# Side-chain swaps in a minibinder against a bacterial CBS domain-containing protein

The starting design was a 93-residue minibinder that laid its third helix across a largely helical surface of a bacterial CBS domain-containing protein.

Target sequence: MLKARDIMTSQVITITPEASIADLAKLLETHRINGAPVLDPEGRLVGIITQTDLIQRAQDLKLPPALNILDLHLFLETPSHFQRRLEKMLGTTVREVMTPDPVTIAPETPLSSIAALMERKKVHTLPVLETGRLVGIIGKIDLIRALAREGSG

Starting binder sequence: GLSKMEKILIKMKKVLNELWKLGDEDAPDEEIAKVKKEFDKLAKEWEKEAEKEKDRQAYDDNDLVYERLKDEFERFLVSQFVKFINKKRGEPQ

In silico complex, binder last:
Amino acid sequence: MLKARDIMTSQVITITPEASIADLAKLLETHRINGAPVLDPEGRLVGIITQTDLIQRAQDLKLPPALNILDLHLFLETPSHFQRRLEKMLGTTVREVMTPDPVTIAPETPLSSIAALMERKKVHTLPVLETGRLVGIIGKIDLIRALAREGSG
Amino acid sequence: GLSKMEKILIKMKKVLNELWKLGDEDAPDEEIAKVKKEFDKLAKEWEKEAEKEKDRQAYDDNDLVYERLKDEFERFLVSQFVKFINKKRGEPQ
Repeated sequence: MLKARDIMTSQVITITPEASIADLAKLLETHRINGAPVLDPEGRLVGIITQTDLIQRAQDLKLPPALNILDLHLFLETPSHFQRRLEKMLGTTVREVMTPDPVTIAPETPLSSIAALMERKKVHTLPVLETGRLVGIIGKIDLIRALAREGSG
Repeated sequence: GLSKMEKILIKMKKVLNELWKLGDEDAPDEEIAKVKKEFDKLAKEWEKEAEKEKDRQAYDDNDLVYERLKDEFERFLVSQFVKFINKKRGEPQ
């Protein structure tokens, strides 16, 4: 029976709550990851932040939905109201956008329990804690891949 | 379906590359707006197709394909945001 420890990513890339959303975007692209746990200076897990959160922030600032990043490319040739909203987006911190007090799992958590938790809590990324310490992260793609492998056998 | 989502995403990337090229060349606003309208249409089609698939819970190969396409689409958007930040600040790519 596979557990969280069997499929988790154990070399976890993290970010601080004081980092900017611009720092987040670069981190996600550089490391080719879709989310990161947020740790305070003491190493405690205080949140989770994802590429979906970044995109949602743009929508919340009334940048047009889904592809407002395209409008950001055209910023220099558009009305000053986009400039103001862009500046607010760039000034946003991770703390302002992250999901605080995220749902977590333990290394011993079975895959079926992880799947149920993701569905019930509407989350696609779960930090793995062992005795209060961050030891891993599991994404929905990792879970689906693992479950498909068990079925093939 | 999922095949249509993948085809739309490929087209979106191509059209967006054209849009960046037009912006770099200081093309007329009318030409940029025309290509942007094409991109917006593709994005709307992608969202419509993705909505049909979003509640899949079979945990099978089709769910894997859906999640990968969604992840790729969001990574594409994030990469455009990074590119825009670098261009506005004069930073190299």

At one end of that helix, binder Tyr59, Asp63 and Leu64 gathered around target Ile144. In the middle, binder Asp71 and Glu74 hydrogen-bonded to a polar patch formed by target Asn34, Gln51 and Thr52. Farther along, binder Val78, Phe81 and Ile85 covered mostly nonpolar surface. All structures and binding effects described here were computed, not measured.

## Step 1: E74Q

Introducing E74Q was predicted to lower binding sharply. Binder Glu74 had hydrogen-bonded to target Gln51 and Thr52 and rested against Ile55. Glutamine has a similar shape but no charge, and replaces one accepting oxygen with a hydrogen-bond donor. The variant could not be placed reliably, so its contacts were unknown. The swap was dropped.

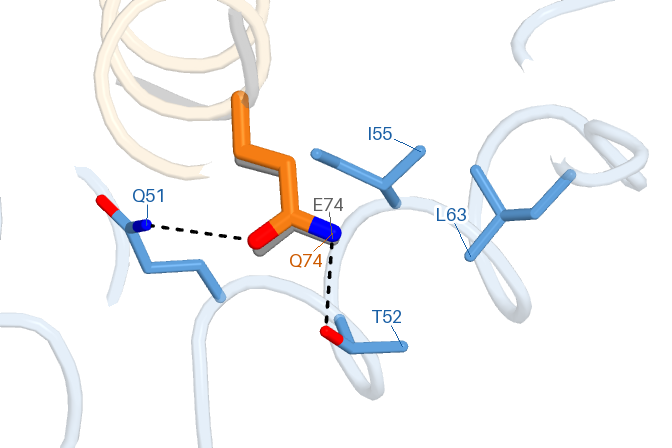
E74Q near target Gln51, Thr52 and Ile55, with the old side chain gray, the new one orange and target residues blue. The close-ups each come from a single predicted structure, whose polar contacts are dashed; only those that persist from model to model count as bonds in the text.

## Step 2: E74N

Grafting E74N onto the starting design loosened its predicted grip. Asparagine still touched target Gln51 but made neither hydrogen bond, and the binder shifted. The shorter, neutral side chain probably could not span the gap, and it was not kept.

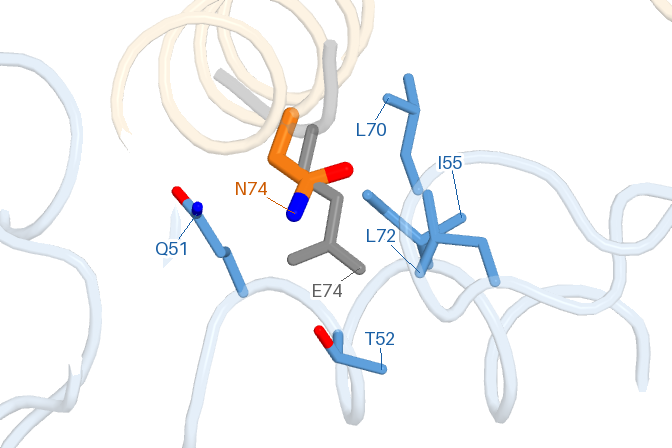
E74N beside target Gln51, Thr52 and Ile55.

## Step 3: K70V

Versus the starting design, the K70V variant was predicted to be the weaker binder and was set aside. Binder Lys70 had only grazed target His124, and valine only grazed target Ile69 in a shifted pose. These contacts did not explain the loss, though valine's low helix propensity may have contributed.

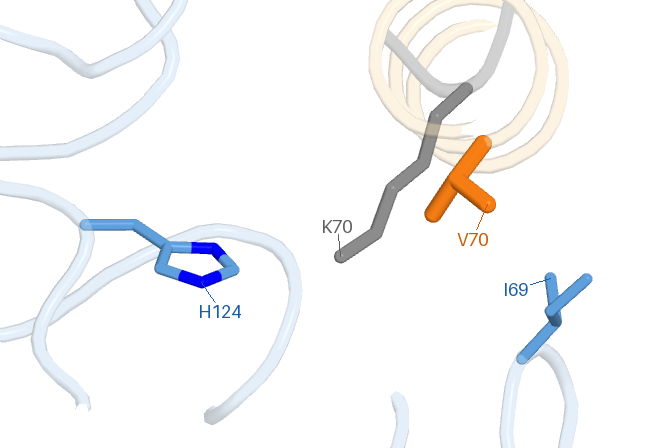
K70V with target Ile69 and His124.

## Step 4: E74D

Carrying E74D, the modelled complex appeared less stable than the starting one. Aspartate kept the charge and still met target Gln51 and Ile55, but the hydrogen bonds to Gln51 and Thr52 disappeared. Charge alone was apparently insufficient without the reach of one more methylene, so binder Glu74 stayed.

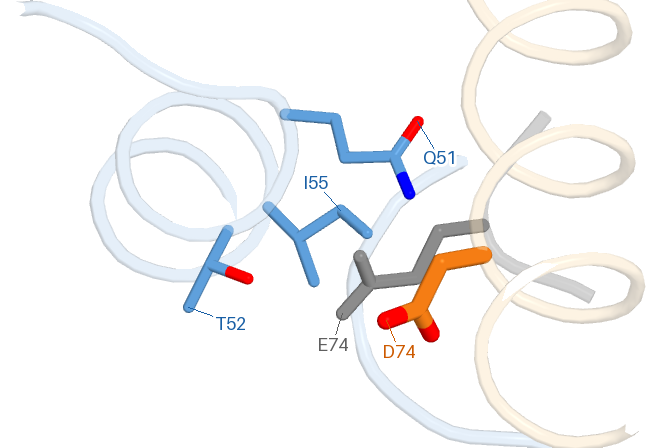
E74D facing target Gln51, Thr52 and Ile55.

## Step 5: S79A

Introducing S79A left predicted binding about the same, although the pose moved. Serine and alanine both merely brushed target Glu29, suggesting that the hydroxyl contributed little. The swap was not carried forward.

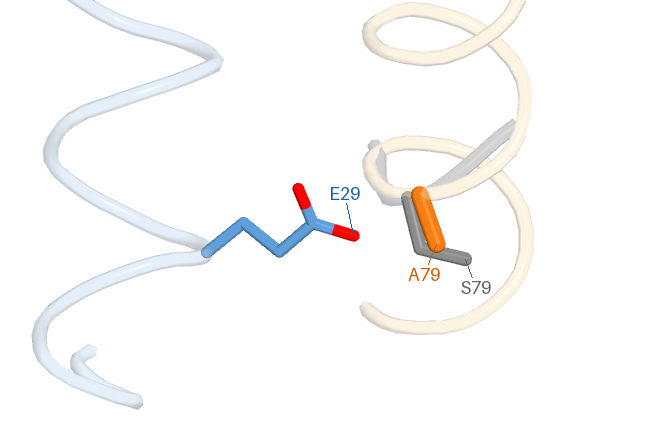
S79A next to target Glu29.

## Step 6: V78E

Grafting on V78E greatly loosened the predicted grip. Binder Val78 had nestled against target Ala25 and Gln51, whereas the variant gave no trustworthy pose. A longer, charged side chain was probably costly to bury there, and valine was retained.

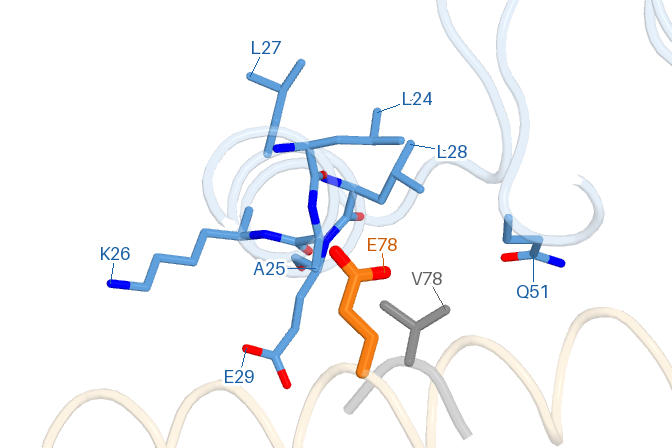
V78E laid onto the earlier design's pose, near target Ala25, Leu28, Glu29 and Gln51.

## Step 7: L77Y

Versus the starting design, the L77Y variant was predicted to bind about equally well. Binder Leu77 had contacted target Ile55, Ala66 and Leu67; tyrosine kept Ile55 and met target Phe75 as the pose adjusted. One set of nonpolar contacts seemed to replace another, and leucine stayed.

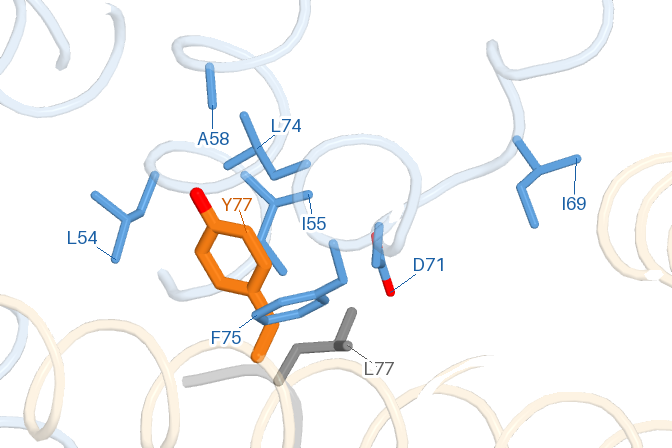
L77Y among target residues including Ile55, Ile69 and Phe75.

## Step 8: D71S

With D71S, the computed complex appeared less stable, and the swap was discarded. Binder Asp71 had hydrogen-bonded to target Asn34 and Gln51 and leaned on Ile141. Serine kept the Asn34 bond, but held Gln51 only through a backbone hydrogen bond and lost Ile141 as the binder shifted. The larger carboxylate probably bridged this patch better.

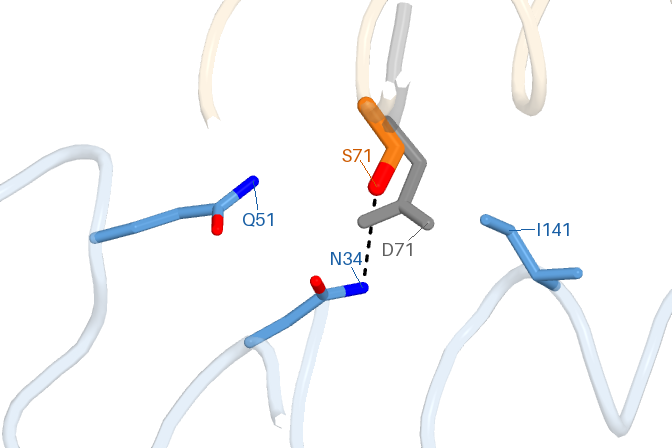
D71S with target Asn34, Gln51 and Ile141.

## Step 9: R68Q and K88A

Introducing R68Q and K88A together raised predicted binding, making this the best design so far. Binder Arg68 had skimmed target Ile141, and glutamine skimmed both Ile141 and Arg145. Binder Lys88 had touched target Leu86, while alanine touched Leu86 and Phe82, although binder Phe84 and Ile85 lost some packing. Removing positive charge near a target arginine or a nonpolar patch may have helped, but neither swap was tested alone.

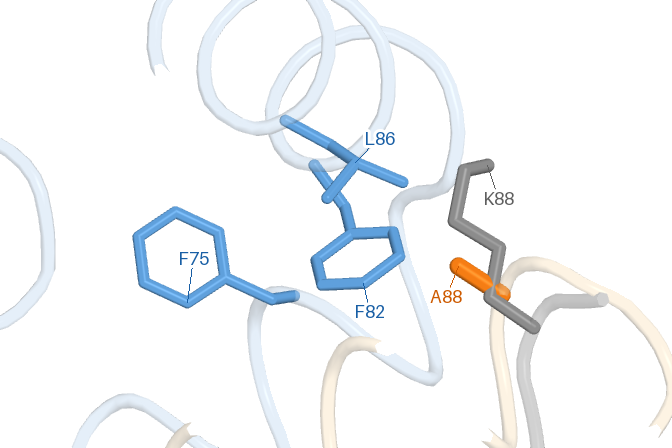
K88A near target Phe75, Phe82 and Leu86.

## Step 10: D63L

Grafting D63L onto the best design so far improved its predicted grip, and the swap was kept. Binder Asp63 had lain against target Ile144, yet leucine found no consistent partner, so direct contacts did not explain the gain. The pose shifted, returning binder Phe84 to target Leu86 and binder Ile85 to target Leu90, while binder Tyr59 lost contacts. Removing a charge from beside nonpolar Ile144 may have been the benefit.

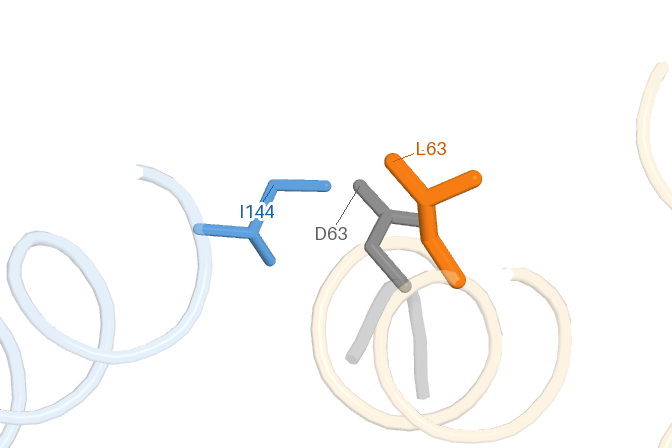
D63L beside target Ile144.

## Step 11: L77H

Versus the best design so far, the L77H variant was predicted to be a far weaker binder and was rejected. Histidine touched target Ile55 as leucine had, but binder Glu74 lost its packing against target Thr52. Since tyrosine had been tolerated in the starting design, histidine's polarity was a likelier cause than its ring shape.

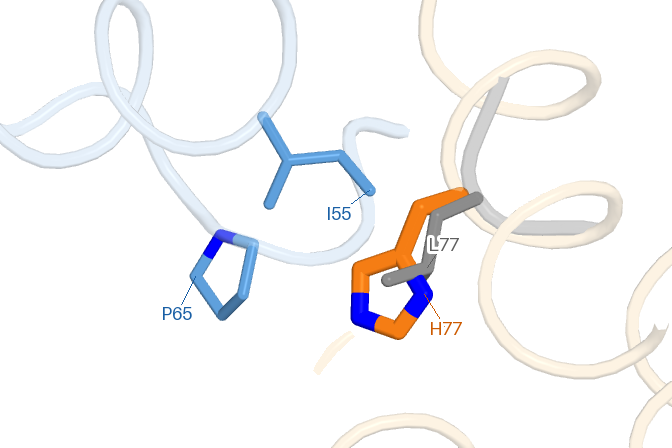
L77H with target Ile55 and Pro65.

## Step 12: R89I

Carrying R89I, the modelled complex appeared about as stable as the best design so far. Binder Arg89 had scarcely reached target Ala22 and Leu90, whereas isoleucine settled against Leu90. This nonpolar contact near the helix end brought no clear gain, and arginine remained.

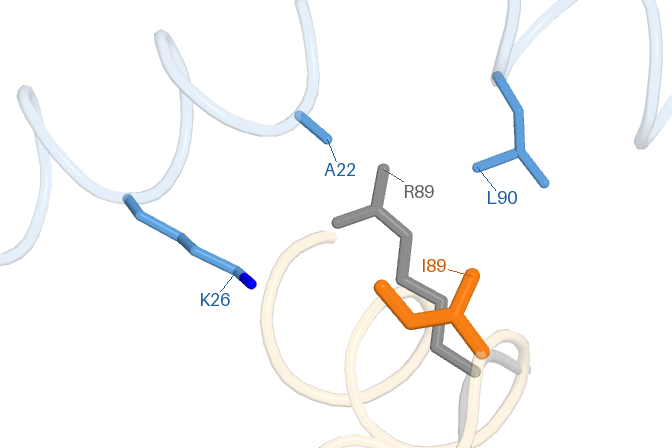
R89I near target Ala22, Lys26 and Leu90.

## Step 13: E74Q and N86Y

Introducing E74Q with N86Y lowered predicted binding, and neither was kept. Binder Gln74 preserved the hydrogen bonds to target Gln51 and Thr52 but no longer packed against Thr52. Binder Asn86 had hydrogen-bonded to target Lys26, while tyrosine simply lay against it. Step 1 made E74Q a plausible cause, although the two effects could not be separated here.

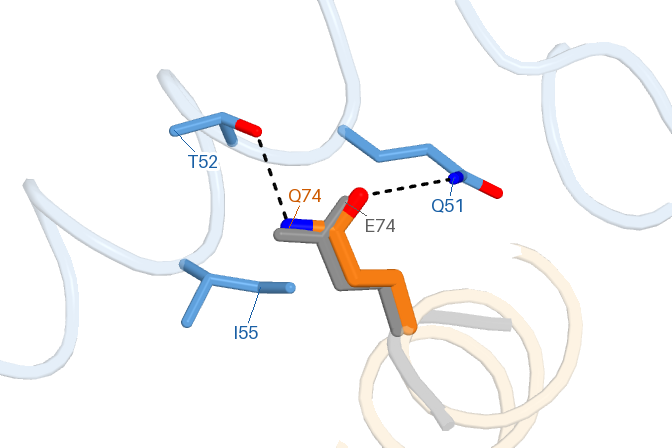
E74Q with target Gln51, Thr52 and Ile55.

## Step 14: N86D

Grafting N86D onto the best design so far left its predicted grip essentially unchanged. The hydrogen bond from binder Asn86 to target Lys26 became a salt bridge. The added attraction may have been offset by the cost of drawing a charge away from water. Asparagine stayed.

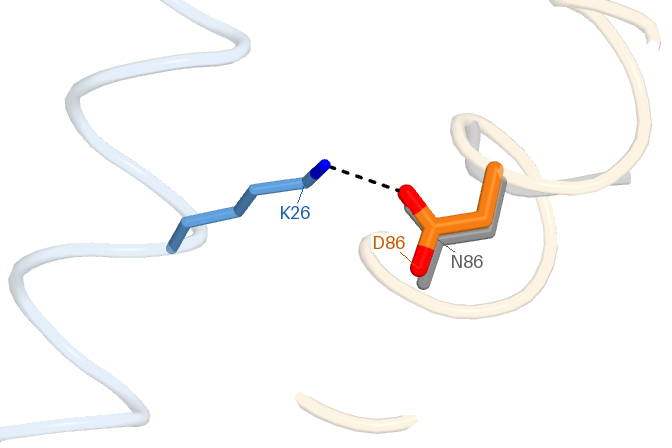
N86D opposite target Lys26.

## Step 15: L64Q

Versus the best design so far, the L64Q variant was computed to bind more weakly and was dropped. Binder Leu64 had pressed against target Ile144 and Arg145, but glutamine hardly reached Ile144. Nearby, binder Glu67 and Asp71 also lost packing, suggesting that the nonpolar leucine helped seat this whole stretch of helix.

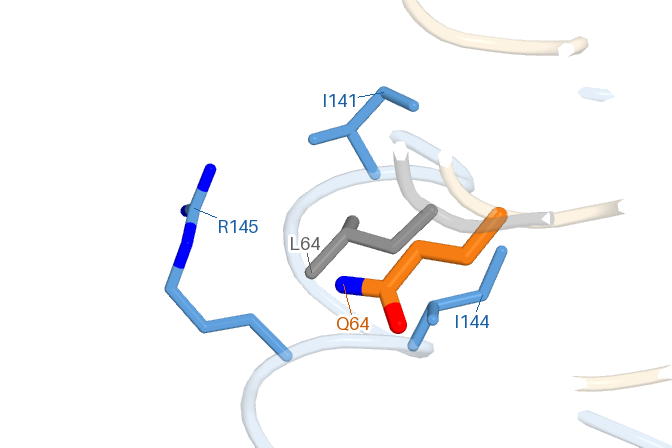
L64Q near target Ile141, Ile144 and Arg145.

## Step 16: Q68E

With Q68E, the modelled complex appeared about as stable as before. Binder Gln68 had by now rested on target Ile141, while glutamate formed a salt bridge with target Arg145. Trading packing for an ion pair seemed an even exchange, and glutamine was retained.

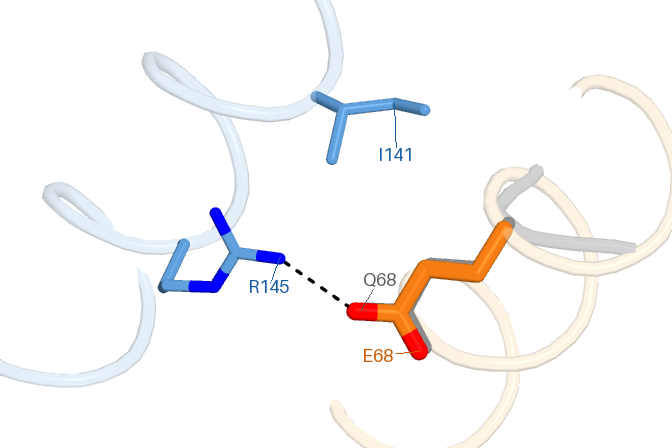
Q68E with target Ile141 and Arg145.

## Step 17: D60L

Introducing D60L raised predicted binding, and the swap was kept. Binder Asp60 had lacked a lasting target contact, whereas leucine packed against target Leu147 and Ala148. Binder Gln57 also gained hydrogen bonds to the backbone of target Ala148 and Ser152. Covering this nonpolar patch probably anchored the start of the helix.

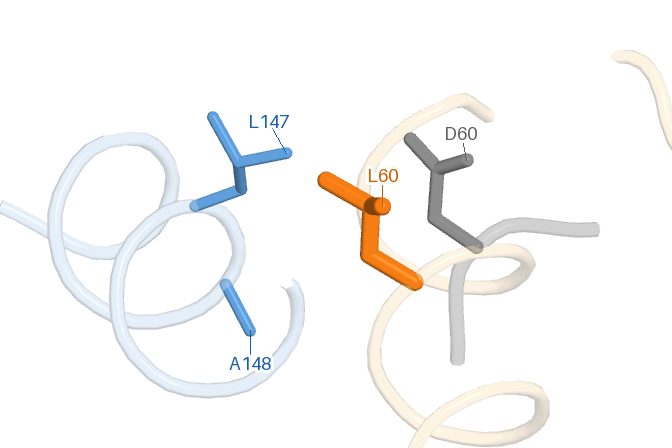
D60L beside target Leu147 and Ala148.

## The design carrying D60L, D63L, R68Q and K88A

The best design overall combined these four swaps and was predicted to bind far better than the start. In its confidently modelled interface, binder Leu63 now rested on target Ile144.

Final binder sequence: GLSKMEKILIKMKKVLNELWKLGDEDAPDEEIAKVKKEFDKLAKEWEKEAEKEKDRQAYLDNLLVYEQLKDEFERFLVSQFVKFINKARGEPQ

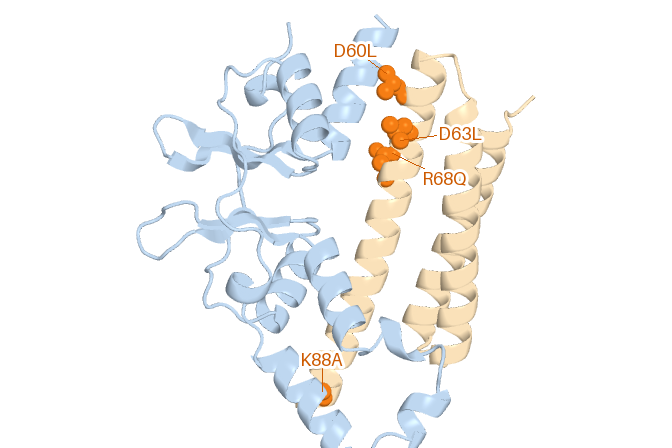
The whole final complex, with the target pale blue, the binder pale orange and side chains that differ from the start shown as orange spheres.

## What this target wanted from a binder

The predictions favored a long helix with a polar center between two nonpolar stretches. At one end, they favored leucines at binder positions 60, 63 and 64, facing target Ile144, Leu147 and Ala148. In the center, they favored binder Asp71 and Glu74 against target Asn34, Gln51 and Thr52, with both length and charge apparently important at 74. Beyond that, they favored valine at binder position 78 and leucine or tyrosine at 77. Binder Phe81, Phe84 and Ile85 extended the nonpolar face but were never varied, and binder Gln68 and Ala88 were favored as a pair.

The changes to avoid, by these predictions, were shortening or neutralizing the binder's central acids, placing valine at 70, and putting strongly polar side chains at 64, 77 or 78. New salt bridges from binder positions 68 and 86 were tolerated but brought no predicted advantage.